# Reading a minibinder interface on uS15

A phenylalanine stands among the lysines and arginines of a largely helical site on small ribosomal subunit protein uS15, the target of this 66-residue minibinder. Every structure and binding outcome here comes from prediction, and none has been measured.

Target sequence: MVEGSVAWLKLTSDDVKEQIYKLAKKGLTPSQIGVILRDSHGVAQVRFVTGNKILRILKSKGLAPDLPEDLYHLIKKAVAVRKHLERNRKDKDAKFRLILIESRIHRLARYYKTKRVLPPNWKYESSTASALVA

Starting binder: SDDELIVEDYFDTAEEMIRDFEEFMEEERDSYSEEELEEFRRQFSRLMDEFREDMEEFLEEIERRQ

Folding the sequences together gives this model.
């Protein structure tokens, strides 16, 4: 078996994570980091270097962007209820509860945008919310 | 501008919230009593009123800056 002779092709999972940490410390977003890794470093063996996966890696090291505590807890609750609904589709009370929780998330996120705590283009998306709190 | 993005997000979000609630009410019309359905409408309406009031305060703030 022949190992690759190009230094960037020999990056391990730990090496990729260190590059992610370095870029995050420079203030780059997970999406920007993903673009850089795919374009500049040739991380072909990490097939799904996406913003969500990068966010999870940063969170494990404590480098994820901080959400205000109350927003974080609301999103965590919404993710839990949504997971519950995936397994219990007939729980109609939980469906209404999710609507209420997500409404409160939207209201609170807008408040933090007006206070400049969140970027004005920040959006809550149920499809990616688990990465923010997992 | 940042203010315009926030205003656009408010209207898009409000439309989505209303659509999701109305879909829930139509899907579950036969699952609940009329009294329960009316309580859901009251709770959702209060949330939307609060959401509208927050945006009205923001719009007033923008006007004061001009």

That phenylalanine is Phe96, and the target's site runs from Lys92 to Lys123, so all lower residue numbers below belong to the binder. The binder lays two helices along the site, with the loop between them near target Lys92 and both chain ends near target Arg116. Each round makes swaps in the parent sequence, meaning the best design so far, and is judged against it.

## Charged contacts and their neighbours

Round 1. How is the predicted thermodynamic favourability of binding affected by D9E + E50R?

Result: It goes down. Binder Asp9 forms salt bridges with target Lys113 and Lys123, and Glu50 forms one with target Arg107. The variant cannot be placed reliably, but a longer acid may fit the lysines poorly, or Arg50 may repel Arg107.

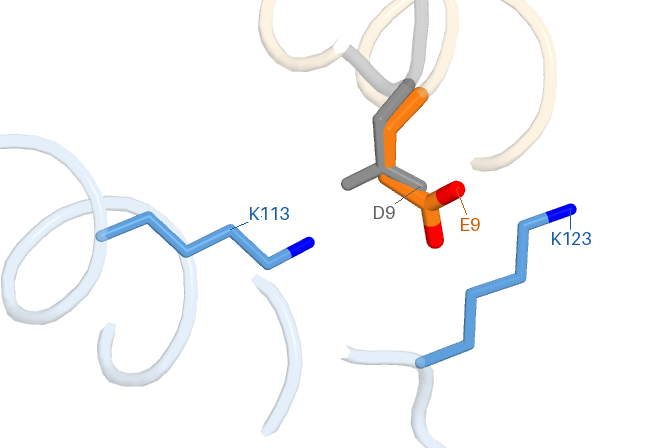
D9E beside target Lys113 and Lys123, with the old side chain gray, the new one orange and target residues blue. The close-ups each come from a single predicted structure, whose polar contacts are dashed; the discussion ignores those that don't recur across predictions.

Round 2. How would modelled binding shift if the binder took on L47F + D54W?

Result: It would likely weaken. Binder Leu47 rests on target Leu100, while Asp54 pairs with Arg107 and has a backbone hydrogen bond to Arg110. No clear binding mode emerges, perhaps because the rings crowd these spots or a salt bridge is lost.

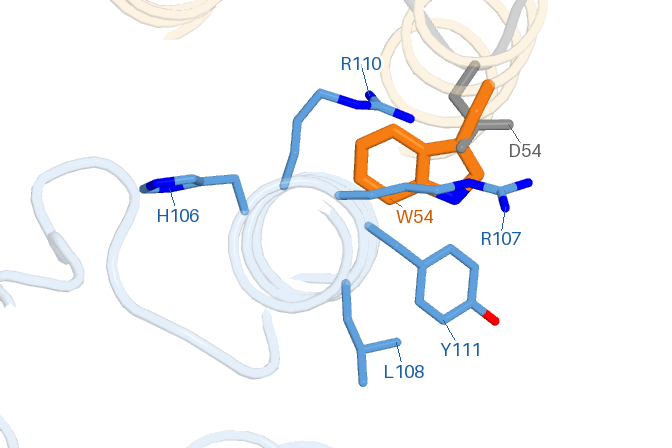
D54W overlaid on the parent's pose, near target Arg107, Arg110 and Tyr111.

Round 3. Which direction does the predicted affinity move with E50L + D54N?

Result: Downward. Both binder acids that pair with target Arg107 become neutral, and the docking turns uncertain. The arginine plausibly needs at least one negative partner.

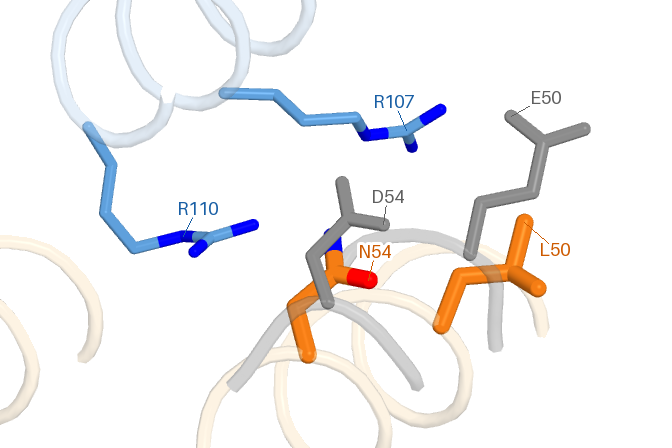
E50L and D54N with target Arg107 and Arg110.

Round 4. How does the computed favourability of binding respond to M17E + F51Y + D54N?

Result: It drops. Binder Met17 lies against target Ser103 and His106, with Phe51 and Asp54 against Arg107. No dependable complex is predicted. Putting polar groups into packed positions could be costly, as could neutralising Asp54.

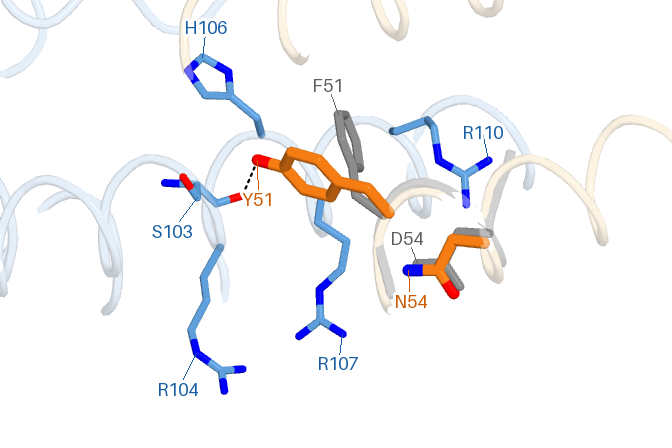
F51Y and D54N near target Ser103, His106, Arg107 and Arg110.

Round 5. How would predicted binding shift with D9A + F24D + E50Y?

Result: It would probably weaken. Binder Phe24 covers target Lys95, Phe96 and Ile99, a largely nonpolar surface that seems ill suited to aspartate. The other swaps remove salt-bridging acids, and with the variant's placement unresolved, any of them could contribute.

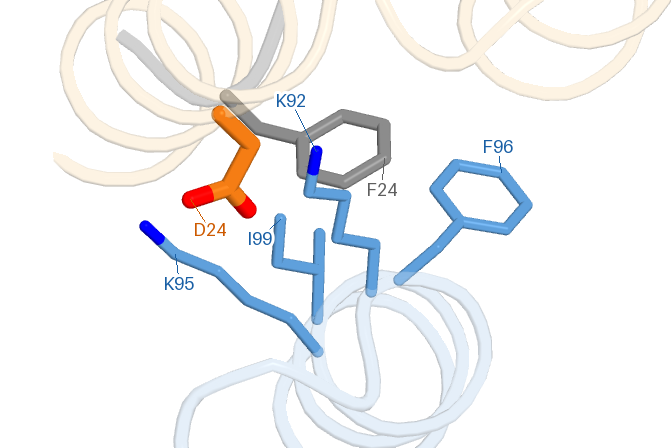
F24D superimposed on the parent's pose, by target Lys95, Phe96 and Ile99.

Round 6. Which way does the expected affinity move with Y10P + D54E?

Result: Downward. Binder Tyr10 leans on target Arg110 from within the first helix, where proline would probably disturb the backbone. Glu54 keeps the charge facing target Arg107 but extends its reach. The model is too unsure to show either effect.

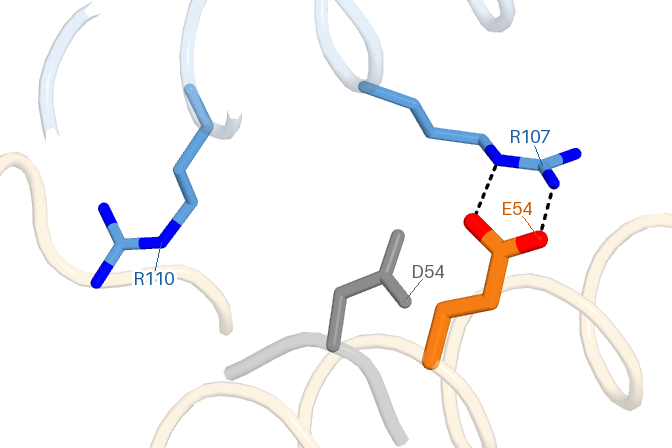
D54E beside target Arg107 and Arg110.

Round 7. How is the modelled favourability of binding affected by L5Y + E50I + D54G?

Result: It goes down. Binder Leu5 only grazes target Pro120, so the likelier costs are removing both acids from target Arg107 and putting flexible glycine in a helix. No trustworthy arrangement is found.

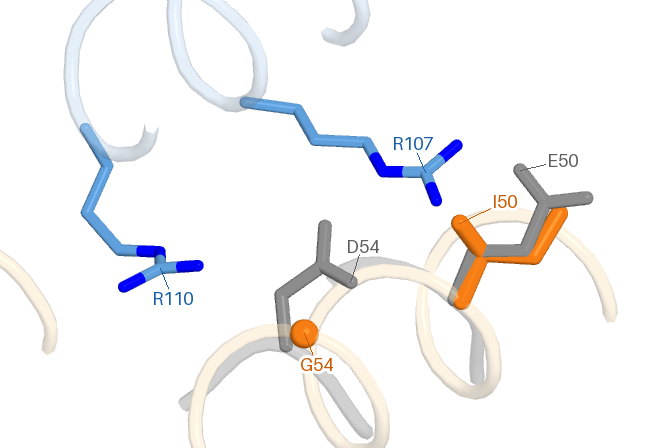
E50I and D54G laid over the parent's pose, with target Arg107 and Arg110.

Round 8. How would computed binding shift if the binder carried Q43N + D54E?

Result: It would likely weaken. Binder Gln43, on target Phe96, gets shorter, and Asp54, on target Arg107, gets longer. Both keep their chemistry, yet the docking becomes doubtful, which suggests that length matters at one or both positions.

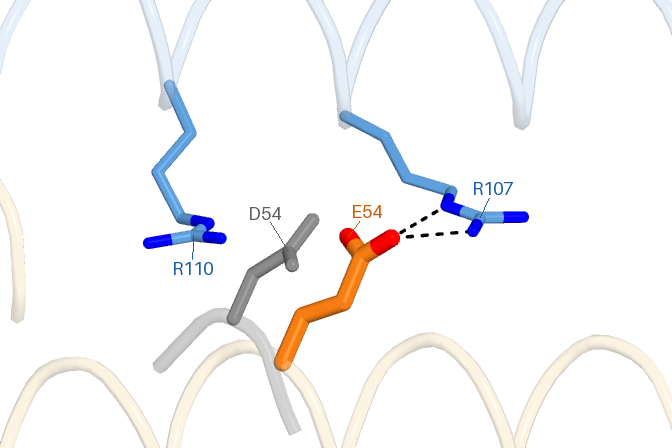
Target Arg107 and Arg110 around the D54E swap.

Round 9. Which direction does the predicted affinity take with D3M + D9E?

Result: Downward. Methionine cannot keep the salt bridge from binder Asp3 to target Arg116, and Glu9 again lengthens the partner of target Lys113 and Lys123. The complex is poorly defined, and the two effects cannot be separated.

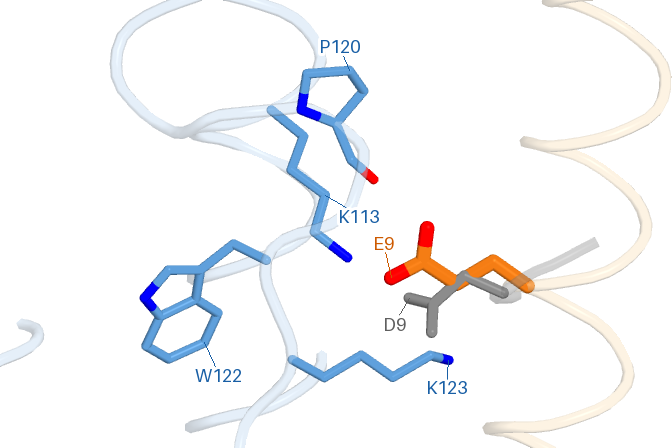
D9E mapped onto the parent's pose, near target Lys113, Trp122 and Lys123.

## Packing along the helices

Round 10. What happens to the computed favourability of binding with Y10D + M55F?

Result: It falls. Binder Tyr10 and Met55 both touch target Arg110. An acid might seem a natural partner for arginine, but the variant finds no convincing position. Aspartate's low helix propensity or the rigid bulk of Phe55 may be responsible.

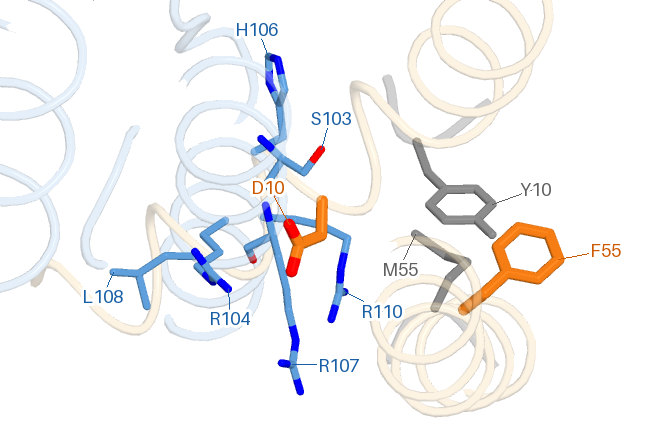
Y10D and M55F overlaid on the parent's pose, by target His106, Arg107 and Arg110.

Round 11. How would modelled binding change with F51W + F58N?

Result: It would probably weaken. Binder Phe51 meets target Arg107, and Phe58 meets target Thr114. Tryptophan may be too large for the first spot and asparagine too polar for the second, though the new contacts are uncertain. The starting design is still the parent sequence.

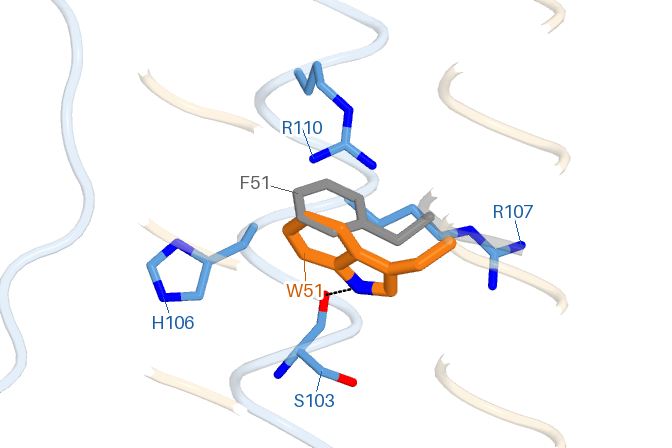
F51W among target Ser103, His106, Arg107 and Arg110.

Round 12. Which direction does the expected affinity move with A14S + F21L + E50L?

Result: Upward, by a wide margin. Binder Leu21 keeps the contact that Phe21 makes with target Phe96. Leu50 gives up the salt bridge but still lies against target Arg107, and Leu47 gains a contact with target Arg104. Position 14 has no steady contact before or after.

Leucine may suit the hydrocarbon stem of Arg107 so long as Asp54 answers its charge, which would explain why E50L fares differently alongside D54N in round 3. No single swap can take the credit, and all three enter the parent sequence.

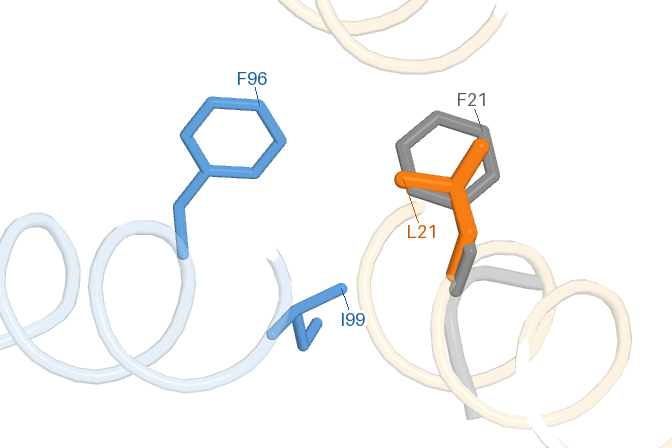
F21L beside target Phe96 and Ile99.

## The two ends of the site

Round 13. How is the predicted favourability of binding affected by I6Y + E27D + F58W?

Result: It goes down sharply. Binder Ile6 nestles among target Lys113, Thr114 and Pro120, with Phe58 also on Thr114, while Glu27 pairs with target Lys95. The variant has no reliable placement. Larger rings may overfill the Thr114 region, and the shorter acid may miss its lysine.

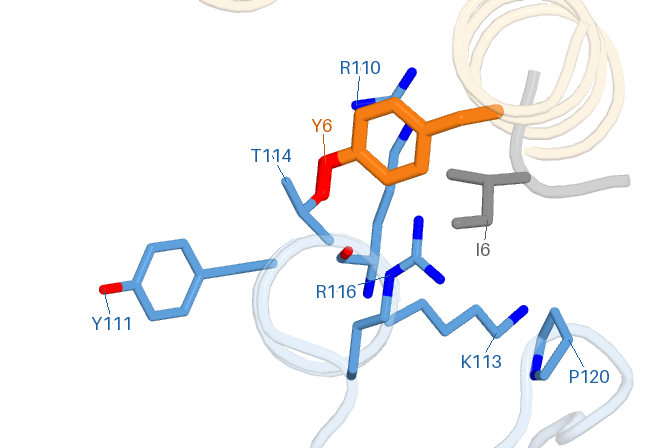
I6Y near target Lys113, Thr114, Arg116 and Pro120.

Round 14. How would computed binding shift if the binder took on D3E + D9W + F40L?

Result: It would likely weaken a great deal. Tryptophan cannot replace the salt bridges from binder Asp9 to target Lys113 and Lys123, a plausible cause. The other swaps alter partners of target Arg116 and Phe96, however, and the modelled complex is too uncertain to settle the matter.

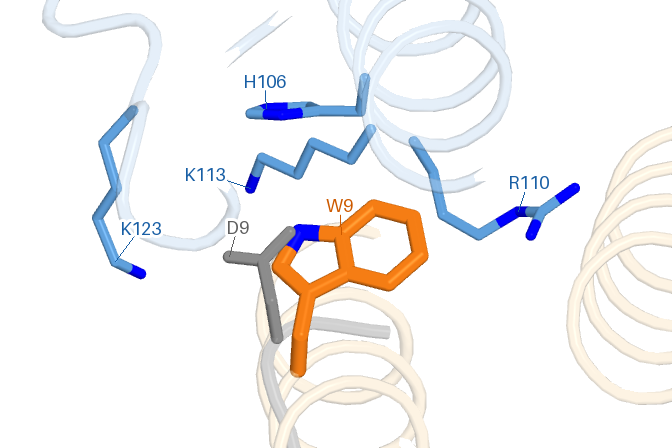
D9W placed on the parent's pose, with target Arg110, Lys113 and Lys123.

Round 15. Which way does the predicted affinity move with Y10F + F40K?

Result: Strongly upward. Binder Tyr10 touches target Arg110, whereas Phe10 makes no lasting target contact. Lys40 lies against target Phe96, as Phe40 does in the parent sequence. Lysine can rest its carbon chain on a ring while keeping its charge in water, which may suit this edge, but the contacts do not explain so large a gain. Both swaps are carried forward.

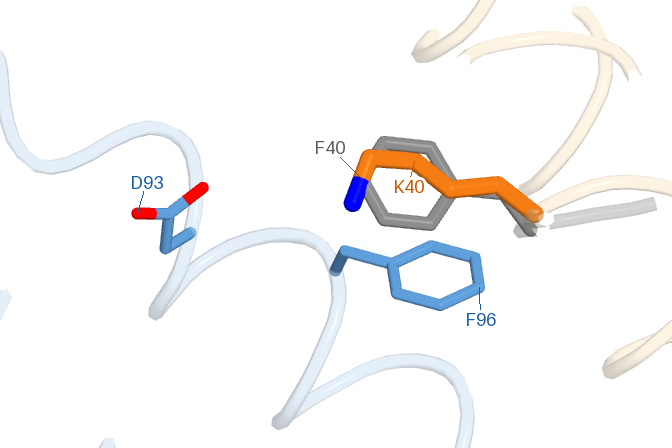
F40K with target Asp93 and Phe96.

Round 16. How does the modelled favourability of binding respond to D2Q + Y32K + D54Q?

Result: It falls steeply. Binder Asp2 touches target Pro120, Tyr32 in the loop rests on target Lys92 and hydrogen-bonds to Asp93, and Asp54 now bridges target Arg107 and Arg110. No clear docking survives. Neutralising Asp54 and bringing a lysine near Lys92 are both plausible penalties.

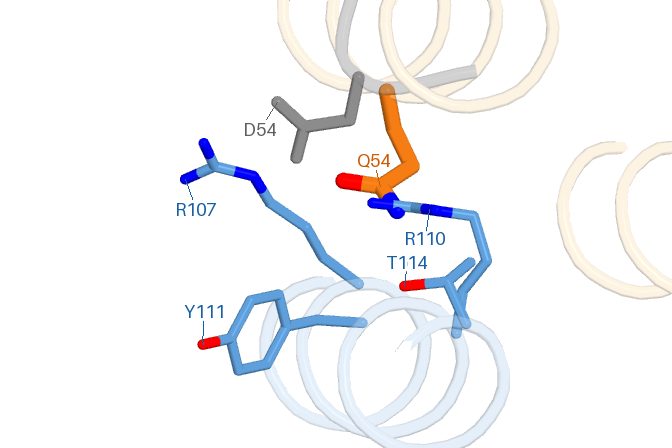
D54Q superimposed on the parent's pose, near target Arg107, Arg110 and Tyr111.

## Side chains facing target Ile99, Arg110 and Thr114

Round 17. How would predicted binding shift with F24Y + F51L + F58Q?

Result: It would probably weaken. Binder Tyr24 keeps the packing of Phe24 and adds a hydrogen bond to the backbone of target Lys92. Leu51 holds target Arg107 but loses Arg110, while Gln58 reaches Arg110 as well as Thr114.

Target Arg110 also picks up binder Ile6, Asp9 and Phe10 but parts from Asp54, and Ile6 leaves target Thr114 and Pro120. The new contacts apparently fail to repay those lost.

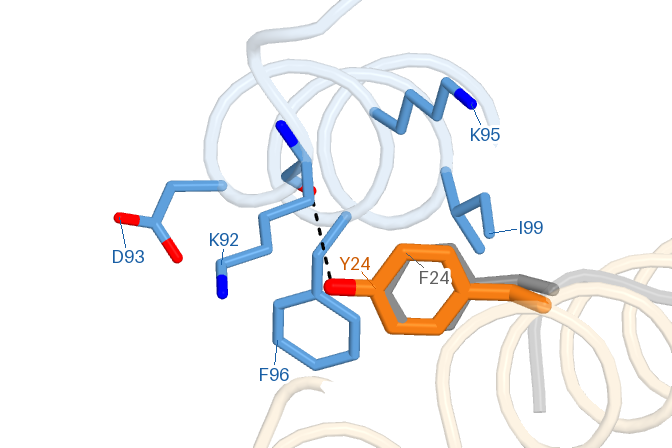
F24Y beside target Lys92, Lys95, Phe96 and Ile99.

Round 18. Which direction does the computed affinity move with I6E + R65E?

Result: Downward. Binder position 6 trades its packing against target Lys113, Thr114 and Pro120 for a salt bridge to Arg110. Glu65 removes a positive charge near target Arg116 but finds no steady partner. Binder Asp3, Leu5 and Asp54 lose target Arg116, Pro120 and Arg110 respectively, suggesting that Ile6 helps seat this whole end.

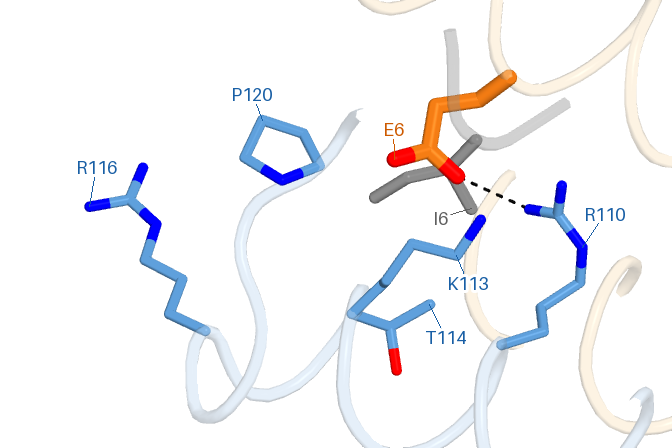
I6E with target Arg110, Lys113, Thr114 and Pro120.

## The whole interface

The best design is that of round 15, carrying Y10F + A14S + F21L + F40K + E50L. It is predicted to bind far better than the start, with a confidently modelled interface.

Final binder: SDDELIVEDFFDTSEEMIRDLEEFMEEERDSYSEEELEEKRRQFSRLMDLFREDMEEFLEEIERRQ

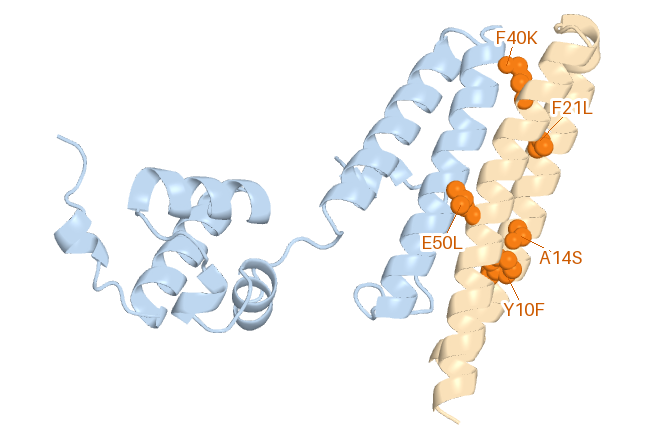
The final complex, with the target pale blue, the binder pale orange and side chains that differ from the start as orange spheres.

Because swaps always come in groups, the preference at each position is an inference. For charge pairing, the predictions favour short acids on the binder: Asp54 for target Arg107 and Arg110, and Asp9 for target Lys113 and Lys123, supported by Asp3 at Arg116. Every variant that replaces one of these fares worse, even with glutamate.

For packing, they favour binder Ile6 and Phe58 around target Thr114, Phe51 against the central arginines, and Phe24 on the target's Phe96 and Ile99 patch. The best design also sets Leu21 and Lys40 against target Phe96 and Leu50 against Arg107, so a ring need not always face a ring, nor an acid face every charge.

The predictions argue against neutralising both acids near target Arg107, placing acids at packed binder positions 6, 17 and 24, enlarging the side chains at 6, 51 and 58, or putting proline or glycine into the helices.